# Reshaping a nanobody against a BrnT family toxin

The starting design is a nanobody modelled against a BrnT family toxin from Cyanophyceae.

Target: MSYLNNVTFFDSVTVFADPYLLIADDTKHSQTEKREQAIGEAESGKILVVVFTRRANSIRIISARPANKKERKLYAQRTTK

Starting nanobody: QVQLQESGGGLVQAGGSLRLSCAASGTSYPINLMGWYRQAPGKEREFVATINRGGLEVYADSVKGRFTISRDNAKNTVYLQMNSLKPEDTAVYYCAVGIYRGRLRTYWGQGTQVTVSS

In silico complex, binder last:
């Protein structure tokens, strides 16, 4: 699990340690696969958007990327003023 | 200082089972993430499984269905039940915990050897 553009699988997994984690549905109308997004701070200090699927109490990470400016602003609003 | 104590490693035949334990001490902060990573000789450390405070579990594809992670919050201890072991599971297994104090900080154990013989 090496680095690829500064988003590693390790960093993606650590997002789920964030007590301020923001989770939203990523499921589209097609419903071929239920997906969710997590926006949170990884161990690296980066704010990531992690797309995942849920099965019972476990998840499978599909993809991860750095949050864009709008997403980072949304995240910052959750950590209050 | 945060200290991690792993146990339960050893030698086992293919198809066998082992249960790893890791107890965390030296902190009064909640442990937000607990998990296991492994490193085989000459390879990079790879993710195995994690469990957060809410009980959300993440597994590497290579161990899904064979390994089960769990935690005991009263003992600050994480476990890895490893079933149907294969020679490719041979590695040093490292416990890791994430503690959030303004930022997530990851602490690592010394590792415990797991050897799976054919």
């Amino acid at each position: 699990m090496s680095y690829l553009n500064n988003v590693t699988f390790f960093d993606s997994v650590t997002v789920f340690a964030d007590p301020y984690l923001l989770i939203a549905d990523d499921t589209k109308h097609s419903q071929t696969e239920k997906r969710e997004q997590a926006i949170g701070e990884a161990e690296s200090g980066k704010i990531l958007v992690v797309v995942f699927t849920r099965r019972a109490n476990s998840i499978r990470i599909i993809s991860a990327r750095p949050a864009n400016k709008k997403e980072r602003k949304l995240y910052a609003q959750r950590t209050t003023k | 200082q945060v200290q991690l104590q792993e146990s339960g490693g050893g030698l086992v035949q293919a198809g066998g089972s082992l249960r790893l334990s890791c107890a965390a001490s030296g902190t009064s902060y909640p442990i937000n993430l607990m998990g296991w990573y492994r490193q085989a000789p000459g390879k990079e450390r790879e993710f195995v499984a994690t469990i957060n405070r809410g009980g959300l579990e993440v597994y590497a594809d290579s161990v899904k269905g064979r390994f089960t992670i769990s935690r005991d919050n009263a003992k600050n201890t994480v476990y890895l039940q490893m079933n149907s072991l294969k020679p490719e599971d041979t590695a040093v297994y490292y416990c890791a915990v994430g503690i959030y104090r303004g930022r997530l900080r990851t602490y690592w154990g010394q590792g415990t050897q797991v050897t799976v013989s054919s």

The nanobody's framework, CDR1 and CDR3 cover a target helix bearing Phe9, Phe10, Val13, Thr14, Phe16 and Ala17. CDR2 pairs with the target strand around Ile59, while CDR3 also reaches loops carrying Pro19, Tyr20 and Glu43.

Nothing here is measured: every structure and outcome is a prediction. Numbering is sequential along each chain, with no antibody scheme. Each variant is built on and compared with the working design, the best so far, and only improvements carry forward.

## E57L

In CDR2, Glu57 rests against target Ser58 and forms backbone hydrogen bonds with Asn57 and Ile59. Predicted binding under E57L is improved, making this the working design. Leucine keeps the Ile59 bond and packs against target Asn57 and Ser58, suggesting that this strand edge suits a nonpolar cover.

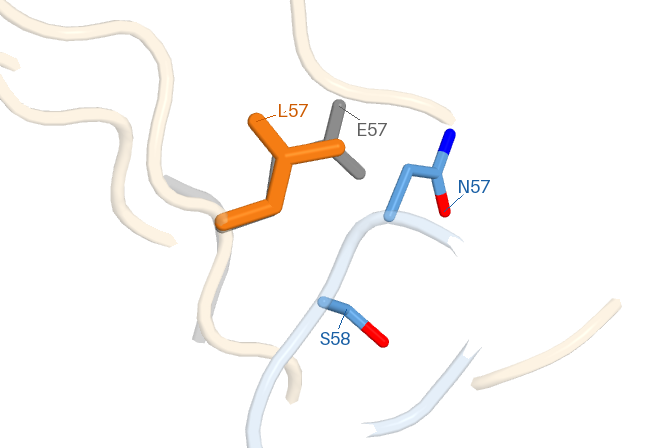
E57L beside target Asn57 and Ser58, with the old side chain gray, the new one orange and target residues blue. These views use one predicted model apiece and draw its polar contacts as dashes; only those that persist from model to model count as bonds in the text.

## Y59D + T106M

CDR2's Tyr59 leans on target Ser58, while CDR3's Thr106 touches Phe10 and hydrogen-bonds to Glu43. Here is the prediction: binding is down. Aspartate only grazes the strand, and methionine meets target Phe10, Thr14 and Glu43 without hydrogen bonding. Binder Asp61 also loses its salt bridge to target Arg60. Either replacement could be responsible.

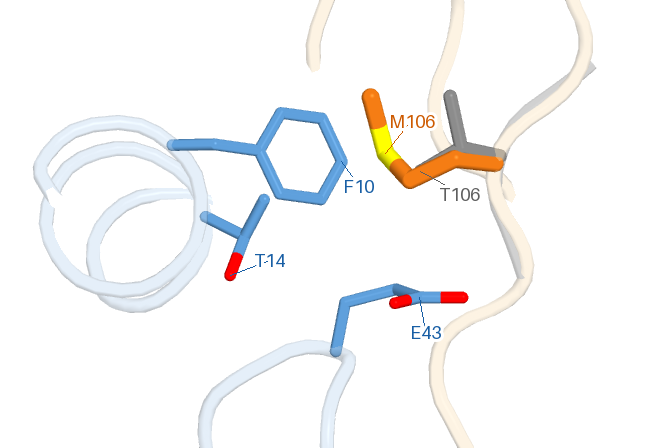
T106M with target Phe10, Thr14 and Glu43.

## L57T + V58L

Binder Leu57 covers target Asn57 and Ser58, and its neighbor Val58 touches Ile59 and Ile61. With both replaced, modelled binding comes out about equal to the working design. Threonine hydrogen-bonds to the target backbone, and Leu58 extends to target Val13 and Arg60, perhaps offsetting the packing lost next door.

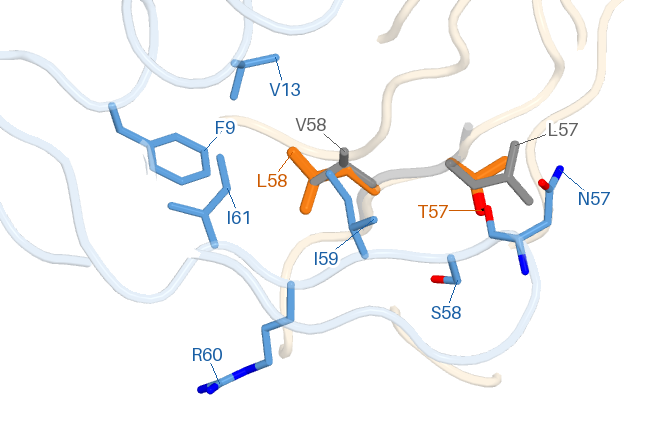
L57T + V58L with target Phe9, Val13 and Asn57 through Ile61.

## G55V

Gly55 in CDR2 has no lasting contact with the target. Computed binding under G55V is impaired. Valine finds no partner either, and binder Leu57 stops packing against target Asn57. The loop may need glycine's backbone freedom.

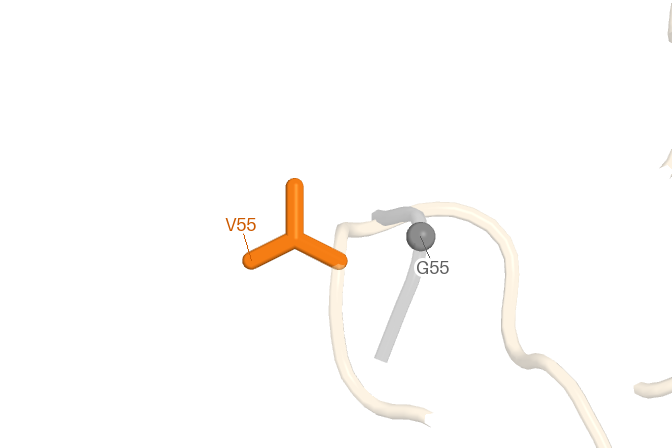
G55V, with no target residue close enough to draw.

## N52Y + L57P

CDR2's Asn52 hydrogen-bonds to the backbone of target Phe16, and Leu57 lies along the target strand. The prediction for this pair is that binding is sharply down. Tyrosine trades the hydrogen bond for packing against target Phe16 and Ile59, while proline keeps leucine's contacts. Binder Leu33 and Leu56 lose helix contacts and Asp61 its salt bridge, hinting at a wider disturbance.

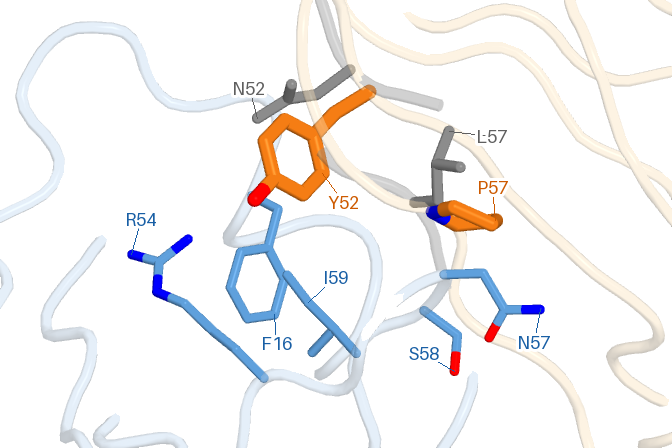
N52Y + L57P with target Phe16, Arg54 and Asn57 through Ile59.

## L57G

This replacement removes the binder side chain covering target Asn57 and Ser58. With L57G, predicted binding comes out far weaker than for the working design. Glycine makes backbone bonds to target Asn57 and Ile59, but the packing is gone. Backbone pairing alone seems insufficient, and extra flexibility may add a cost.

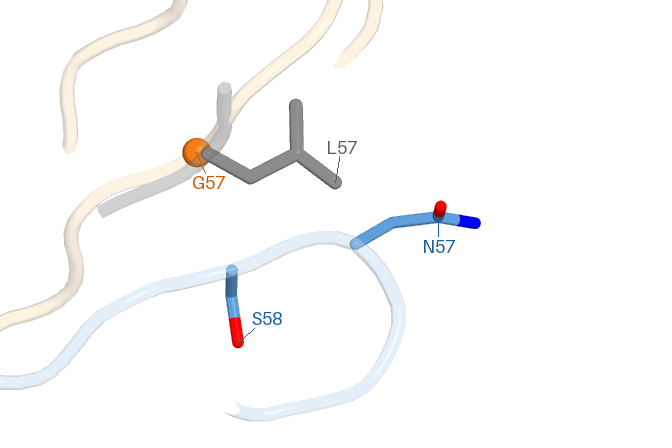
L57G with target Asn57 and Ser58.

## L57F + V58T

Binder Leu57 and Val58 together touch target Asn57, Ser58, Ile59 and Ile61. Modelled binding under this pair is preserved. Phenylalanine covers the same residues as leucine, while threonine gives up Ile61 and hydrogen-bonds to the Ile59 backbone. Binder Leu56 shifts off its hydrophobic partners, so gains and losses may cancel.

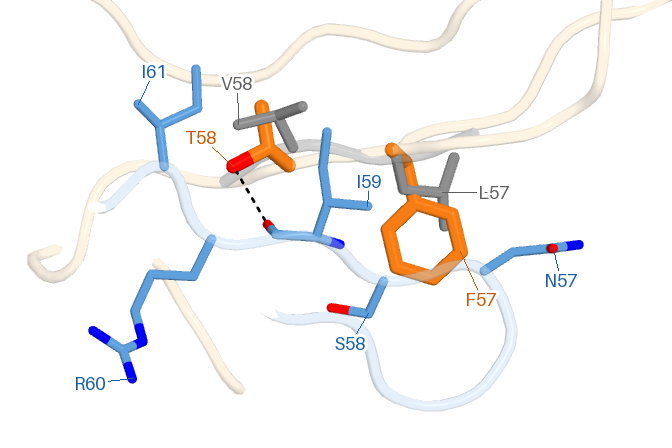
L57F + V58T with target Asn57 through Ile61.

## L33F + L104K

CDR1's Leu33 sits on target Val13 and Ala17, and CDR3's Leu104 on Thr14, Ala17 and Glu43. Here is the computed call: binding is far down. No reliable bound arrangement emerges, so there are no contacts to interpret. Added bulk and charge may fit poorly against the helix.

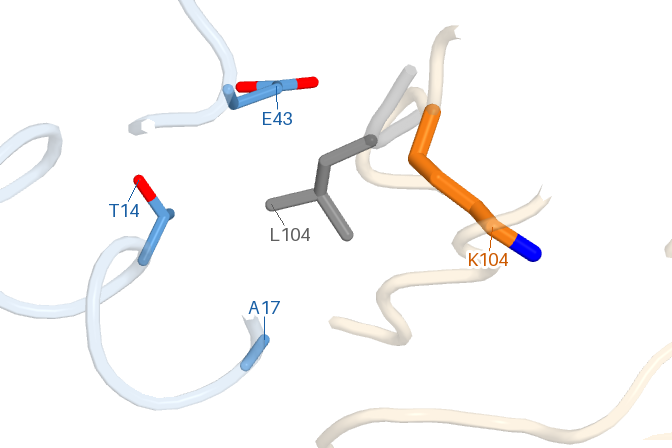
L104K with target Thr14, Ala17 and Glu43.

## L104K

Now binder Leu104, over target Thr14, Ala17 and Glu43, changes alone. With L104K, predicted binding comes out weaker. Lysine moves to target Asp18, Glu41 and Ala42, forming a salt bridge with Glu41. That apparently fails to repay the lost helix packing.

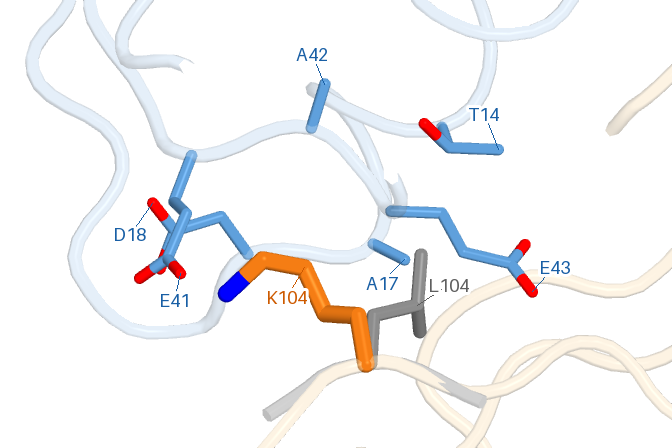
L104K with target Thr14, Ala17, Asp18 and Glu41 through Glu43.

## L104F

The same binder leucine, between the helix and target Glu43, becomes aromatic. Computed binding under L104F is severely impaired. Phenylalanine touches the same residues, but binder Tyr100 loses target Tyr20. The contacts hardly explain so large a drop, though the ring may crowd CDR3.

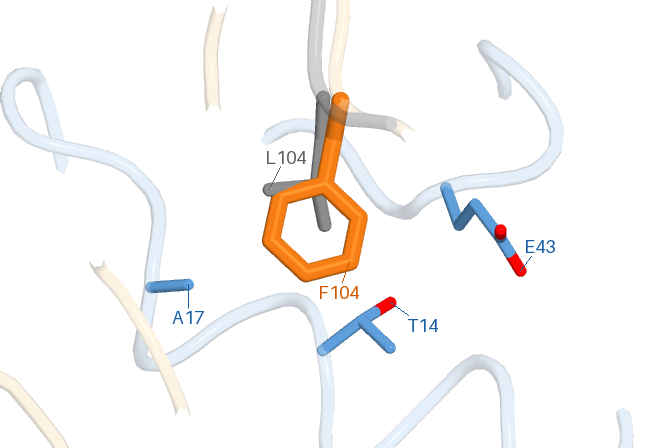
L104F with target Thr14, Ala17 and Glu43.

## L57P

Binder Leu57, against target Asn57 and Ser58, becomes proline with no accompanying edit. The modelled verdict is that binding is steeply down. The packing and the backbone bond to target Ile59 survive, though binder Lys64 loses a hydrogen bond to Ser58. Proline's constrained ring and missing amide hydrogen probably suit strand pairing poorly.

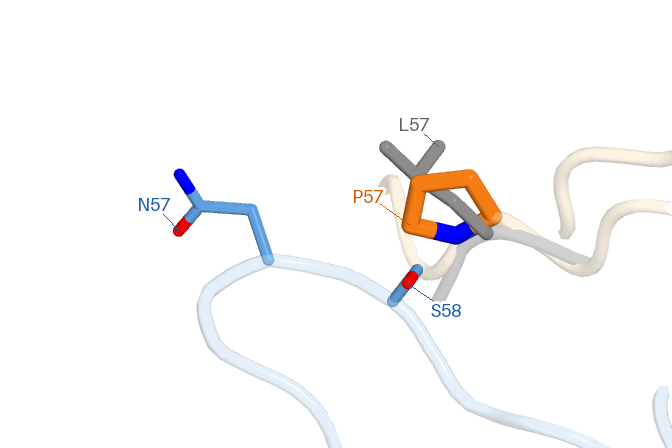
L57P with target Asn57 and Ser58.

## L57T + L104R

Binder Leu57 lines the target strand, and Leu104 touches the helix and Glu43. With this pair, predicted binding comes out far weaker, and the nanobody cannot be placed with confidence. The earlier lysine result casts suspicion on arginine, but this variant cannot separate the replacements.

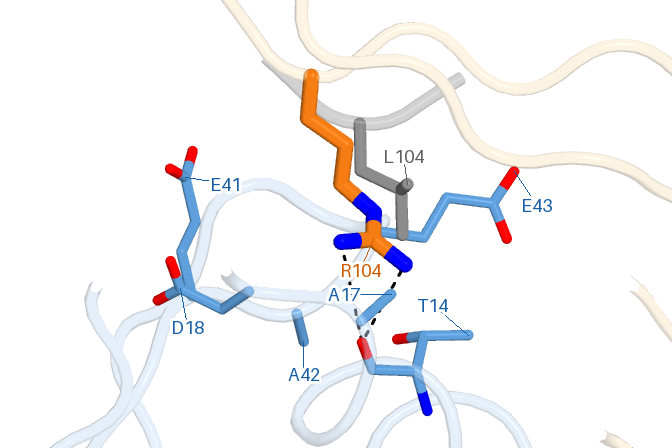
L104R with target Thr14, Ala17, Asp18 and Glu41 through Glu43.

## L56N

CDR2's Leu56 bridges the target's helix and strand at Phe16 and Ile59. Modelled binding under L56N is greatly impaired. Asparagine leaves both and merely brushes target Arg54. Since the side chains are similar in size, lost hydrophobic contact is the likely cause.

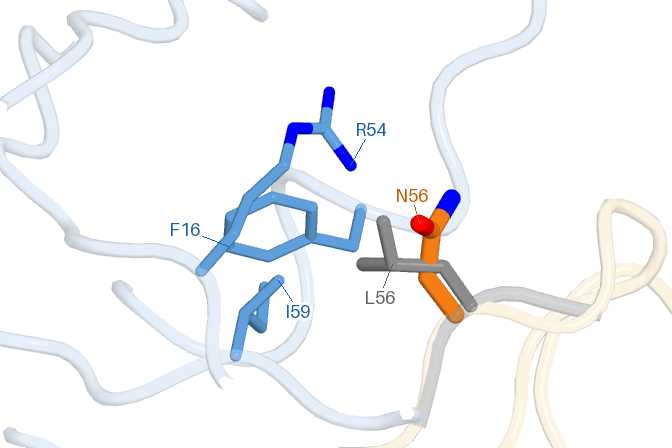
L56N with target Phe16, Arg54 and Ile59.

## L57Q + T106I

Binder Leu57 covers target Asn57 and Ser58, while Thr106 engages Phe10 and Glu43. Here is the prediction: binding is down. Glutamine makes only backbone bonds, and isoleucine touches Glu43 but loses the hydrogen bonds and Phe10. Both replacements plausibly contribute.

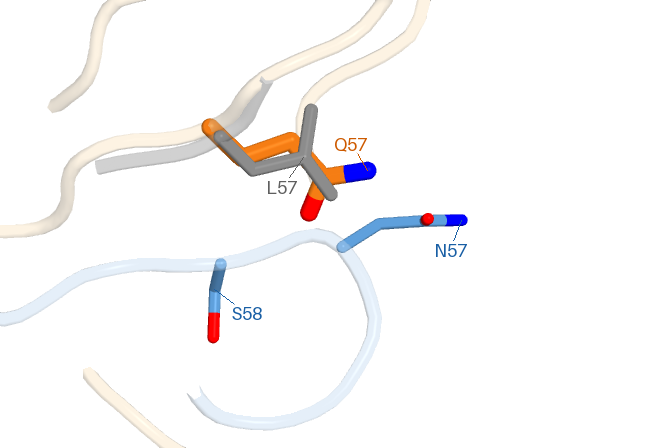
L57Q with target Asn57 and Ser58.

## R101E

Arg101 in CDR3 has no consistent target partner. With R101E, computed binding comes out about equal to the working design. Glutamate is similarly unengaged, which probably explains why reversing the charge is tolerated.

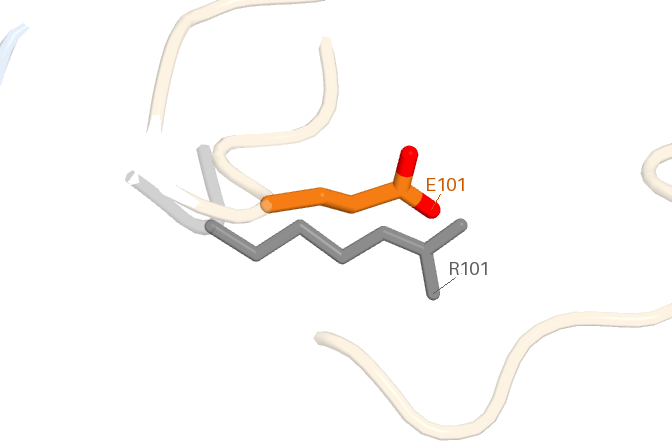
R101E, with no target residue close enough to draw.

## V58N + Y100R

CDR2's Val58 touches target Ile59 and Ile61, and CDR3's Tyr100 rests on Pro19 and Tyr20. Predicted binding under V58N + Y100R is improved, and both join E57L in the working design.

Arginine keeps tyrosine's partners while adding salt bridges to target Asp18 and Glu41 and a hydrogen bond to Tyr75. Asparagine touches only Ile59, and binder Leu57 gains a backbone bond to target Asn57. Reaching the acidic patch without sacrificing packing is a plausible explanation, although neither replacement is tested alone.

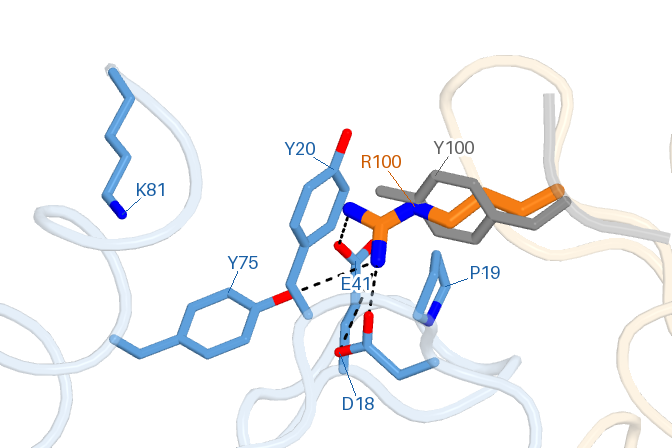
Y100R with target Asp18, Pro19, Tyr20, Glu41, Tyr75 and Lys81.

## T106L

Binder Thr106 now touches target Phe10 and Glu43, with a backbone hydrogen bond to the latter. The computed call for T106L is that binding is down. Leucine adds contact with target Thr14 but loses that bond, as methionine and isoleucine do. A small polar residue seems to sit better beside the glutamate.

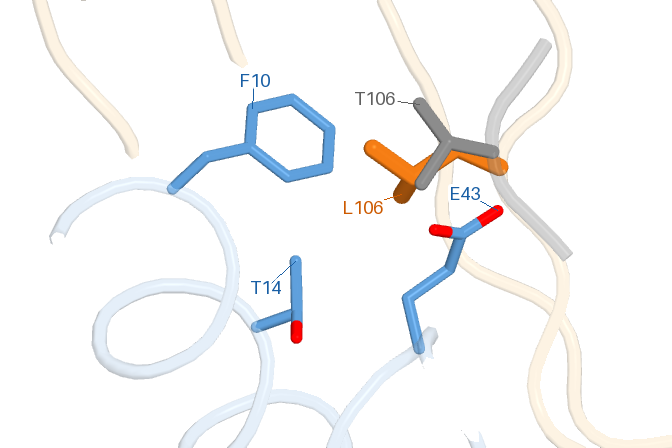
T106L with target Phe10, Thr14 and Glu43.

## Y59H

In this working design, binder Tyr59 only skims target Ser58 and Ile59. With Y59H, modelled binding comes out about the same. Histidine just grazes Ile59, consistent with a peripheral position.

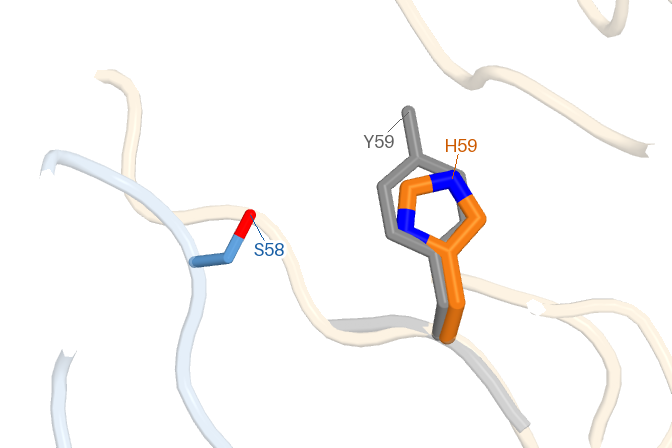
Y59H with target Ser58.

## N32E + G98T

CDR1's Asn32 touches target Ala17, while CDR3's Gly98 makes no sustained contact. Predicted binding under this pair is improved, and both replacements are kept. Glutamate reaches target Pro19 as well as Ala17, and threonine also settles against Ala17. Binder Arg100 loses its bond to Tyr75, and Leu104 its contact with Thr14. Fuller packing around the helix end may outweigh those losses, though each replacement's share is unknown.

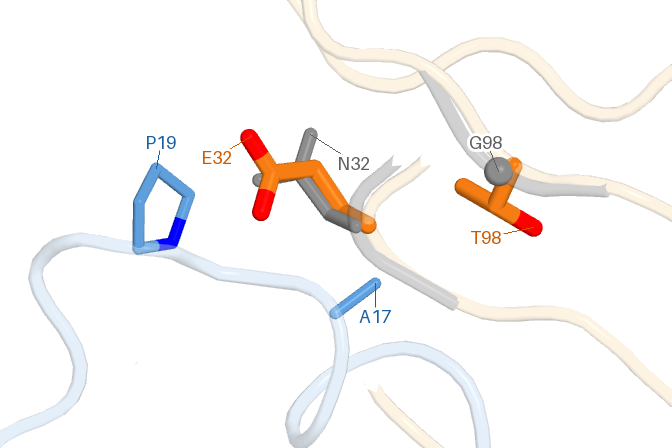
N32E + G98T with target Ala17 and Pro19.

## The final design

The best design carries N32E + E57L + V58N + G98T + Y100R. It is predicted to bind far better than the start, with a confidently modelled interface.

Final nanobody: QVQLQESGGGLVQAGGSLRLSCAASGTSYPIELMGWYRQAPGKEREFVATINRGGLLNYADSVKGRFTISRDNAKNTVYLQMNSLKPEDTAVYYCAVTIRRGRLRTYWGQGTQVTVSS

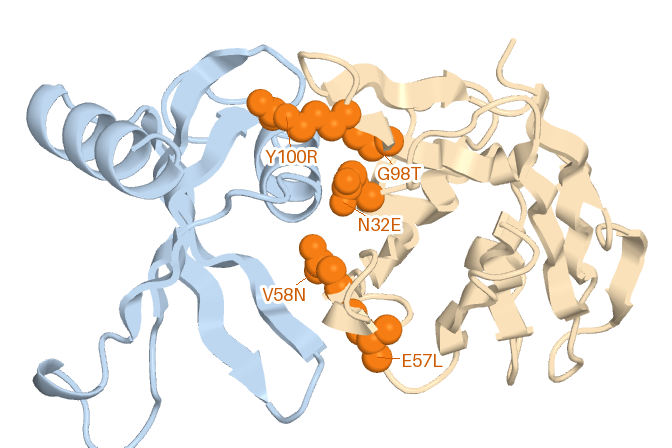
The final complex, with the target pale blue, the binder pale orange and side chains that differ from the start as orange spheres.

## What this target wants

The predictions favor a close hydrophobic fit over the target helix. Binder Leu33, Tyr37, Phe47, Thr50 and Trp108 supply much of that cover, and the direct evidence is strongest for leucines at binder positions 56 and 104. Along the target strand, they favor backbone pairing with a packing side chain at binder position 57: leucine, or possibly phenylalanine.

Around this core, the favored binder places Arg100 against target Asp18 and Glu41, keeps Thr106 hydrogen-bonded to Glu43, and surrounds Ala17 with Glu32 and Thr98. Support for positions 32, 98 and 100 comes only from paired replacements. Binder position 58 accepts several side chains in combination, 59 accepts histidine, and 101 tolerates a charge reversal.

On the binder, the predictions argue against glycine or proline at 57, valine at 55, a polar residue at 56, an aromatic ring or positive charge at 104, and larger hydrophobic residues at 106. They favor new salt bridges where the existing packing survives.